Side-chain swaps in an antibody Fv modelled against a DM2 domain-containing protein

The starting design was an antibody Fv that sat against a largely helical surface of its target, a DM2 domain-containing protein from Limnohabitans sp. 2KL-51, mainly through its heavy-chain loops. All structures and outcomes reflect a model's predictions, not laboratory measurements. Numbering runs sequentially along each chain.

Target sequence: MDGNSRLLIPSIPLSLVVGEMPLTRIEVVSKIWTYVKKHDLQDKTDRRCIISDNKLFAIFGKPKVTMFEMAGLIGKHLK

Starting design: VH: QVQLVQSGGGLVKPGGSLRLSCAASGFTFKFAFMSWIRQAPGKGLEWVSDIDLFGDEKEYADFVKGRLTISRDNVKNSMYLHMNSLRVEDTAVYYCARSNEVLDVWGQGTLVTVSA VL: EIVMTQSPGTLSLSPGETATLSCRASQMIDKEKFAWYQQRRGQAPRLLIYGASTRATDTPDRFRGSGSGTDFILTISRLEPEDFAVYYCQYLYNNRWTFGQGTKLEIK

Predicted starting complex, target first:
């Protein structure tokens, strides 16, 4: 079973990036990556890494996050 | 049901080209990072390439330097591996996989044989 | 670069026995980025365990992952015929996937 198909409720910090509506985990990942691209938050030397702004830092708890690592870090923000 | 179905393998001479295809179903393809993994006959698994959701960010293993190109078509829910300047040591089964922090969905594999 | 070294190369056991498969990293690693995969003969690999110890959705409870630092163990209790396969450990470091060379679990 693919847990990425269940609708989950984002936490307040996460909702500031992905909205308040219930959504799947894979959709959250997509919305964050889209946000990263829109706001030019990719690391200059490794564009597969995210440099957290204030909103993303509230979600990730880290100033720099890899794109694959992101999926694991959002779990505590979805219920 | 979540599935990756592969096609496009075969026999090619050294220096030749092939395109491998990986078609996705049962999940929203455009929301997924994707990877290629290969396995030479009788050998272990070896990472080949990754691609982001949009096809903008691509990464390759050092041994494929400039010979392989990953791409995706989010309208057709498909990923491709364009293989050029193939060598005998590129002979392997090539797997596509859905990637996140792990490789959680795998295609069935496509055999590429590079032989004079 | 991180090298993942699996041992033994081949393990010969009978159904009902317990298998212990080892994977050693060349340096300390984050266990949350560590995974085990199973590959049955003629099939694609499948995810078995992630985060060193968390079973994937379809992984029977007889499969147990453990370990920390540089040493990781996959234990398979009460071996079933379908468990005789090749097992790969895997680590994700800086967006790069590294696999061990595999352990073949074969029927005695």

Heavy F33, L53 and F54 lay against target W33, while heavy and light residues together surrounded target F68. Acidic residues in heavy CDR-H2 paired with target K37, R47 and R48.

The first variant, light K33N, replaced a lysine that packed against target E69 and formed a salt bridge with it. For this swap, predicted binding held steady. The asparagine only grazed E69, suggesting that the salt bridge contributed little.

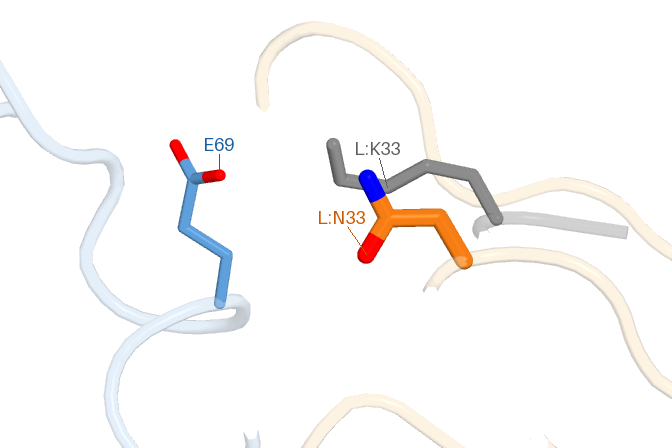
Light K33N is shown beside target E69, with the old side chain gray, the new one orange and target residues blue. In every panel, a dashed line is a polar contact in that particular model; the text follows the consensus of the predictions, so the two can differ.

Heavy F31N removed a CDR-H1 ring that rested on target I26, E27 and S30. Once it was in the sequence, predicted affinity was higher, and this variant became the running best. The asparagine still touched I26 and S30 and added a hydrogen bond to S30, while heavy E101 gained a backbone hydrogen bond with target F68. A small amide may have suited this partly polar helix surface.

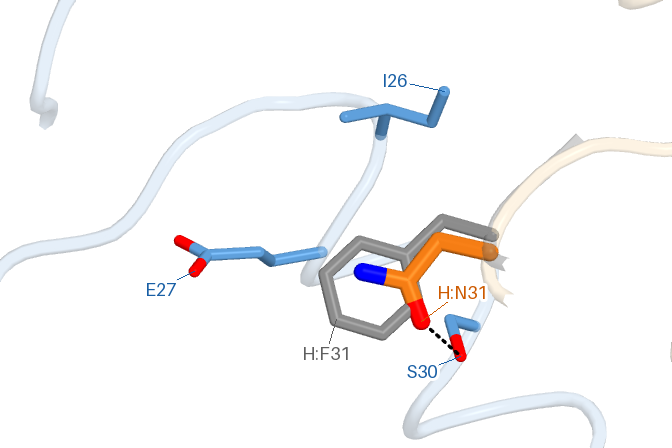
Heavy F31N is shown with target I26, E27 and S30.

Light K33R revisited the lysine paired with target E69. Following this swap, the modelled complex was about equally stable. Arginine kept the salt bridge but came near the like charge of target K62. Neither removing nor reshaping the positive side chain had mattered much, so lysine stayed.

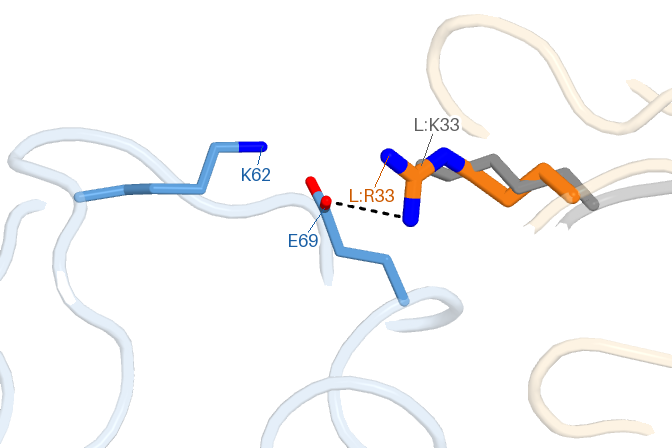
Light K33R is shown with target K62 and E69.

Light N95F replaced a CDR-L3 asparagine that hydrogen-bonded to the backbone of target R48 and F68 and also touched T66. For this variant, predicted binding was lower. The Fv took a different pose, with the phenylalanine against target R47. A bulky ring without hydrogen-bonding groups probably could not take over the amide's role.

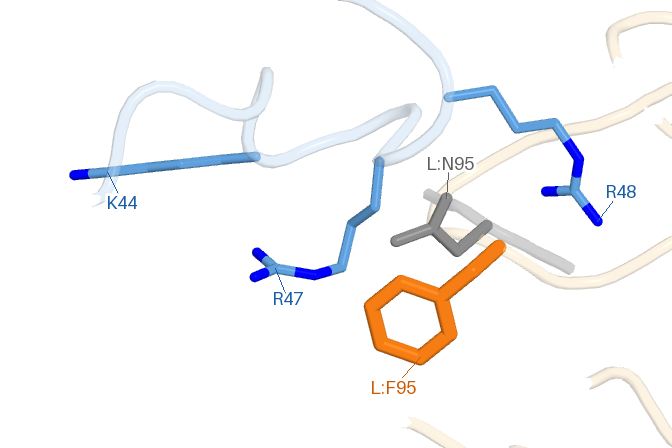
Light N95F is shown with target K44, R47 and R48, with the old binder laid onto the new pose.

Heavy S99A removed the hydroxyl from a CDR-H3 serine lying against target F68. With alanine in place, expected affinity was essentially unchanged. The contact persisted, although heavy E101 lost its backbone hydrogen bond to F68. The hydroxyl appeared dispensable, but the swap was not carried forward.

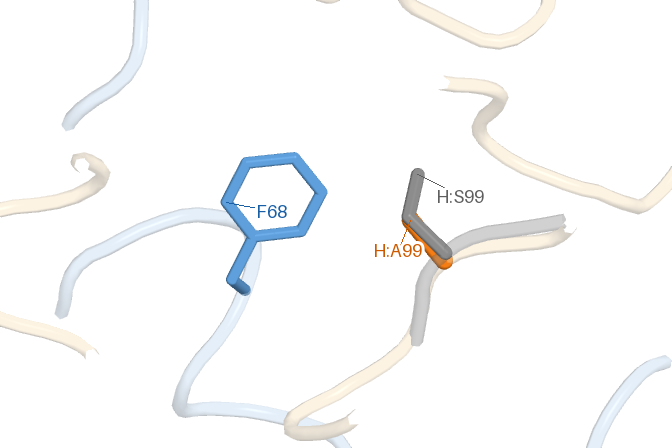
Heavy S99A is shown with target F68.

Heavy F33L altered a ring nestled among target V29, W33, M67, F68 and M70. Following this swap, the complex was predicted to be far less stable. No reliable pose emerged, so new contacts could not be assigned. Leucine is also hydrophobic, which suggests that this patch needed the size or flat shape of phenylalanine.

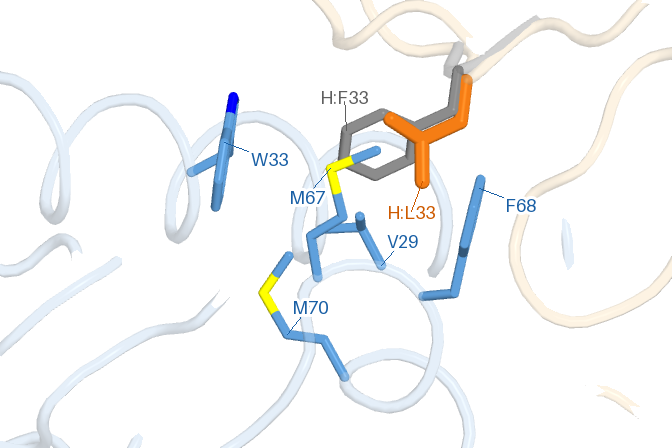
Heavy F33L is shown with target V29, W33, M67, F68 and M70, with the variant laid onto the earlier design's pose.

Heavy D104I replaced a CDR-H3 aspartate that hydrogen-bonded to target N4. For this swap, predicted binding was much lower. The model could not place the Fv with confidence. Isoleucine cannot make that side-chain bond, and it may also have disturbed the base of the loop, where aspartate often supports the conformation.

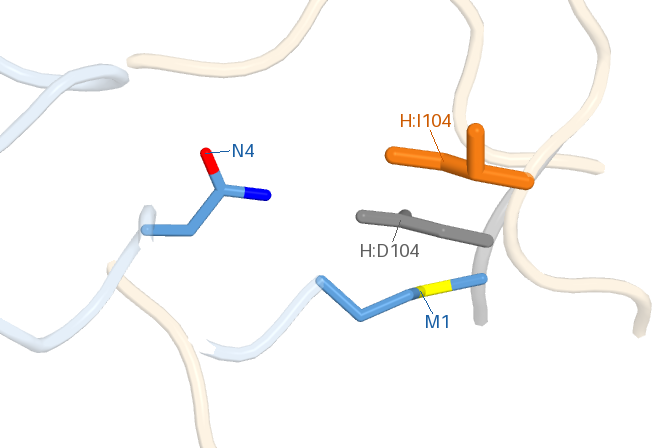
Heavy D104I is shown with target M1 and N4.

Heavy N100L changed an asparagine that only brushed target N4, F68 and A71. Once leucine was present, predicted affinity was much higher, and the variant became the running best. Leucine packed against target N4, I26, V29 and A71, probably filling a mostly nonpolar space that the amide had used poorly. Neighboring heavy E101 gave up its contacts with target F68 and E69 for a salt bridge to R25 and packing on G72, which may also have helped.

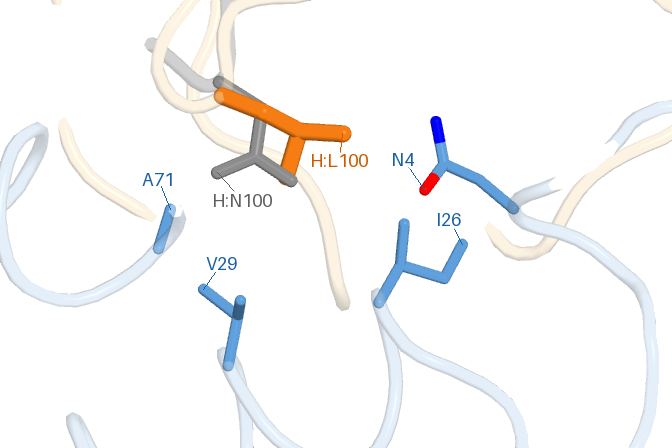
Heavy N100L is shown with target N4, I26, V29 and A71.

Light T57A trimmed a CDR-L2 threonine that by now made only glancing contact with target M1 and G3. Following this swap, modelled stability was about the same. Alanine similarly skimmed target M1 and D2, consistent with a peripheral position.

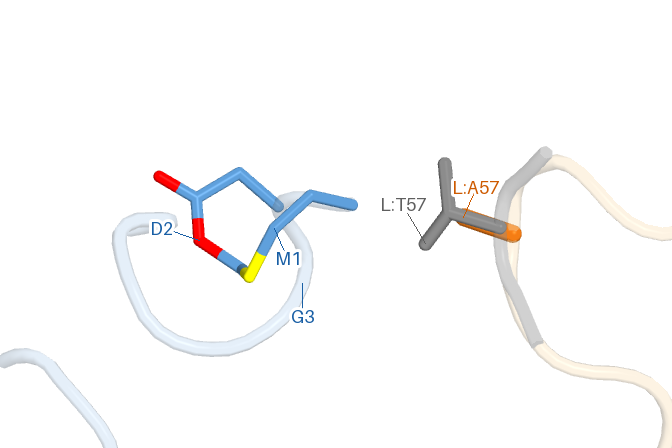
Light T57A is shown with target M1, D2 and G3.

Heavy N31M replaced the asparagine that touched and hydrogen-bonded to target S30. For this variant, predicted binding was far lower. Methionine lay on target E27 and S30 without the hydrogen bond. Further away, heavy L100 lost contact with target N4 and heavy E101 lost its salt bridge to R25. The cost may have involved these CDR-H3 changes, though the local contacts did not explain its size.

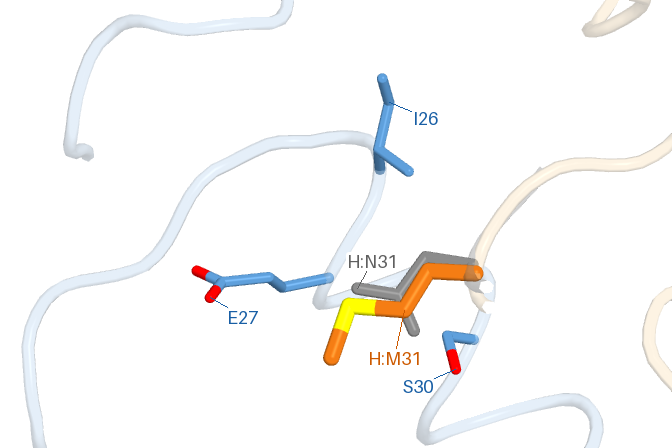
Heavy N31M is shown with target I26, E27 and S30.

Light N94H changed a CDR-L3 residue with no consistent target contact. With histidine in the sequence, expected affinity hardly moved. The ring just reached target T66, apparently too lightly to matter.

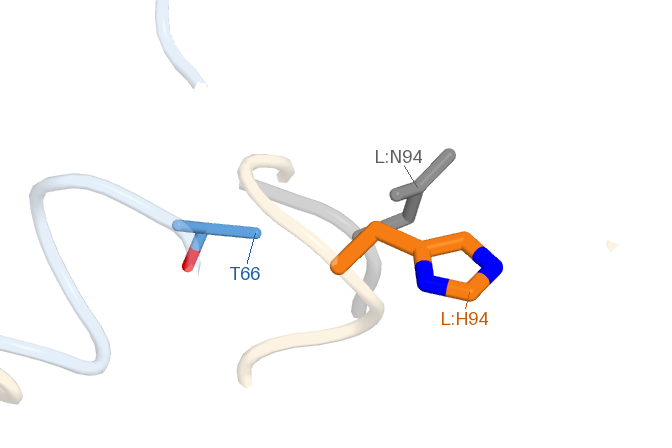
Light N94H is shown with target T66.

Heavy F54W enlarged a CDR-H2 ring that lay on target W33, T34 and K37. Following this swap, the complex was predicted to be about as stable. Tryptophan covered the same residues, while heavy L100 lost contact with target N4 and light N95 lost a hydrogen bond to the target R48 backbone. The site seemed to accept either ring.

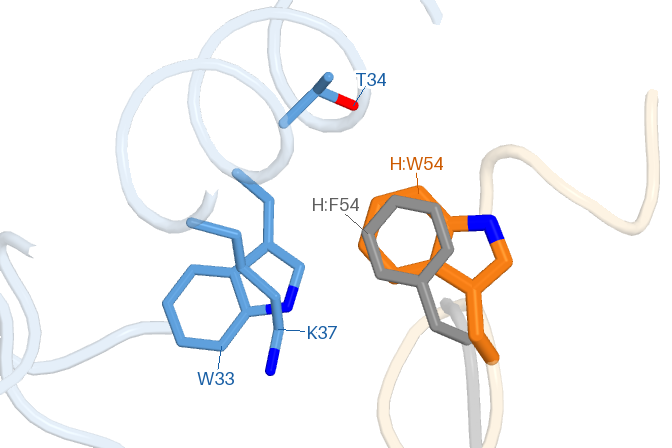
Heavy F54W is shown with target W33, T34 and K37.

Heavy L53W enlarged the adjacent leucine, which packed against target S30 and W33. For this swap, predicted binding was much lower. The pose shifted, and tryptophan met target W33, K37 and Q42. Heavy T28 reached target I26, but heavy F33 lost target V29 and M70, and heavy D50 lost target F68. The extra bulk probably displaced the Fv from its central hydrophobic contacts.

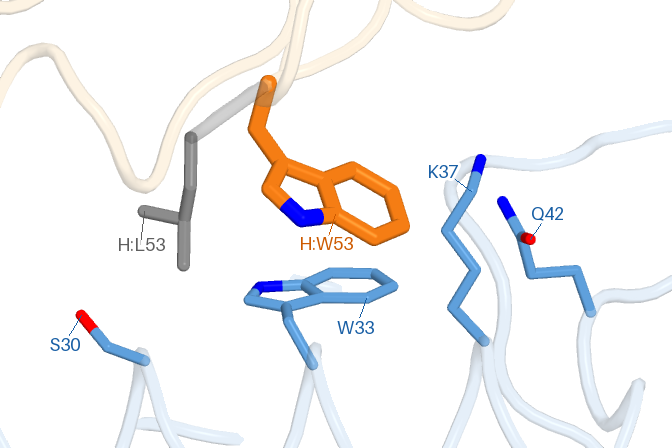
Heavy L53W is shown with target S30, W33, K37 and Q42.

Heavy N31W again replaced the asparagine bonded to target S30. Once it was in the sequence, predicted affinity was about unchanged, and asparagine was retained. Tryptophan spread over target I26, E27 and S30, perhaps offsetting the missing hydrogen bond. Since phenylalanine and methionine had both fared worse than asparagine, neither size nor polarity alone explained this position.

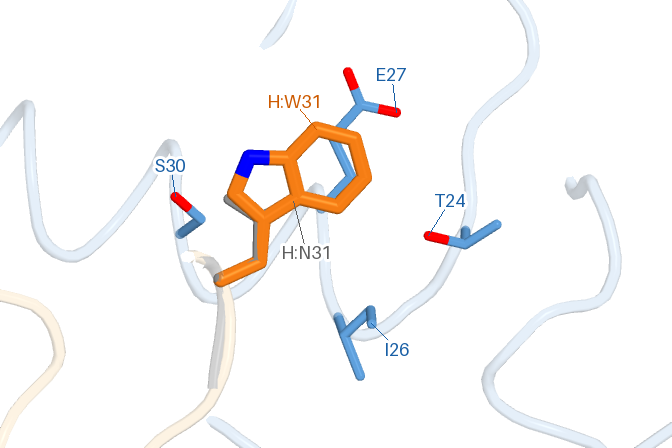
Heavy N31W is shown with target T24, I26, E27 and S30.

Heavy S35N lengthened a serine that made only marginal contact with target F68. Following this swap, the modelled complex was far less stable. Asparagine touched F68 just as lightly, but heavy S99 lost its packing against that ring. The larger side chain may have crowded the binder's pocket for F68, although the contact changes were modest for so large an effect.

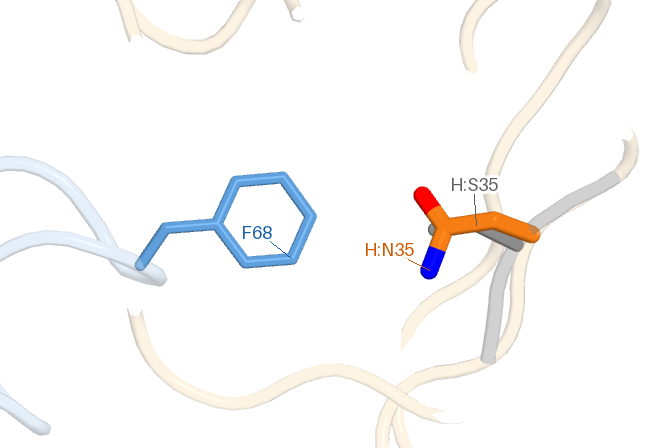
Heavy S35N is shown with target F68.

Light N95S shortened the asparagine that hydrogen-bonded to target T66 and to the backbone of R48 and F68. For this variant, predicted binding was lower. Serine kept a bond to R48 through its own backbone and still touched F68, but the other hydrogen bonds disappeared. Together with light N95F, this suggested that the site needed both the reach and the polarity of the amide.

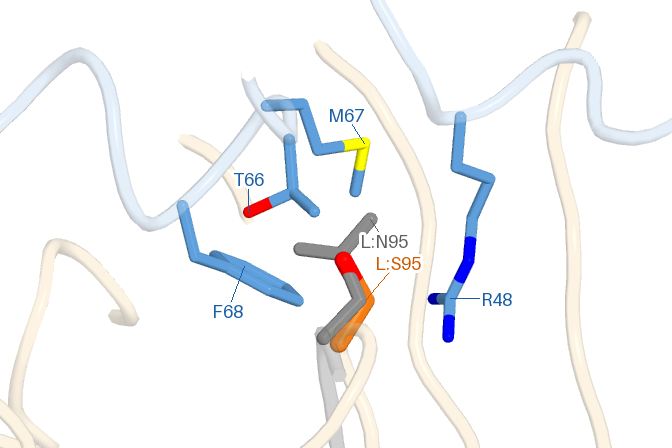
Light N95S is shown with target R48, T66, M67 and F68.

Heavy E101D shortened the glutamate that formed a salt bridge with target R25 and packed against A71 and G72. With aspartate in place, predicted affinity was higher, and this variant became the running best. The residue's contacts stayed the same and so did not explain the gain. A shorter, less flexible side chain may have held the salt bridge at a lower entropic cost.

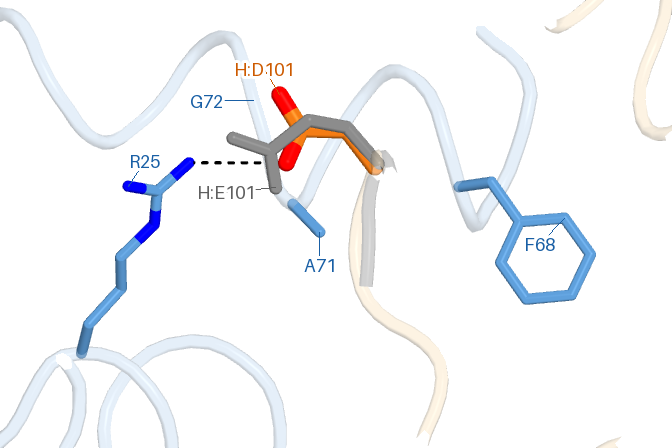
Heavy E101D is shown with target R25, F68, A71 and G72.

Heavy R98I replaced an arginine that paired with target D2 and packed against I26. Following this swap, the complex was predicted to be less stable. Isoleucine made no lasting target contact, heavy V2 lost target D2, and heavy L100 lost target N4. Arginine's length and charge probably helped hold the target's N-terminal end.

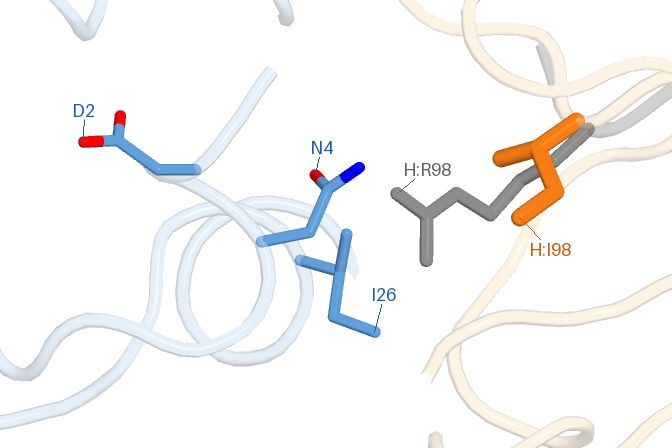
Heavy R98I is shown with target D2, N4 and I26.

The best design overall carried heavy F31N+N100L+E101D and an unchanged light chain. Its interface was modelled with confidence, and its predicted binding was far better than that of the starting design.

Final design: VH: QVQLVQSGGGLVKPGGSLRLSCAASGFTFKNAFMSWIRQAPGKGLEWVSDIDLFGDEKEYADFVKGRLTISRDNVKNSMYLHMNSLRVEDTAVYYCARSLDVLDVWGQGTLVTVSA VL: EIVMTQSPGTLSLSPGETATLSCRASQMIDKEKFAWYQQRRGQAPRLLIYGASTRATDTPDRFRGSGSGTDFILTISRLEPEDFAVYYCQYLYNNRWTFGQGTKLEIK

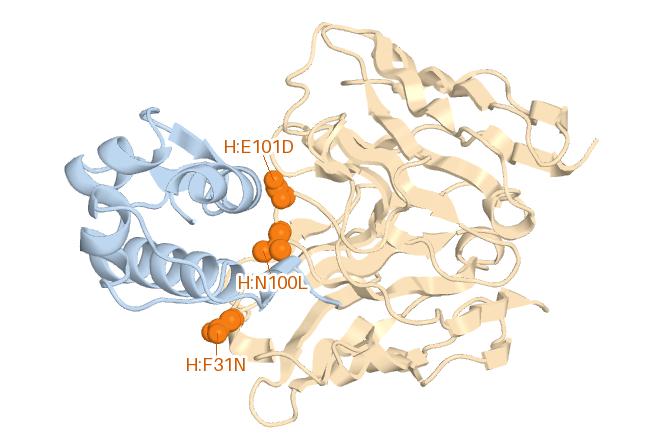
The whole final complex is shown with the target pale blue, the binder pale orange and the side chains that differ from the start as orange spheres.

Overall, the predictions favored a closely fitted hydrophobic center: phenylalanine at heavy 33 against target V29, W33, M67, F68 and M70, leucine at heavy 53 against target W33, and leucine at heavy 100 near target A71. Around it, they favored aspartate at heavy 101 for target R25, arginine at heavy 98 for target D2, aspartate at heavy 104 for target N4, and asparagine at light 95 for the target R48 and F68 backbone. Asparagine or tryptophan suited heavy 31 near target S30. The CDR-H2 acids facing target K37 and R48 persisted but were never varied.

Light 33, 57 and 94 and heavy 54 and 99 tolerated the swaps tried. The predictions argued against added bulk at heavy 35 or 53, leucine at heavy 33, methionine at heavy 31, serine or phenylalanine at light 95, and isoleucine in place of the charged residues at heavy 98 and 104.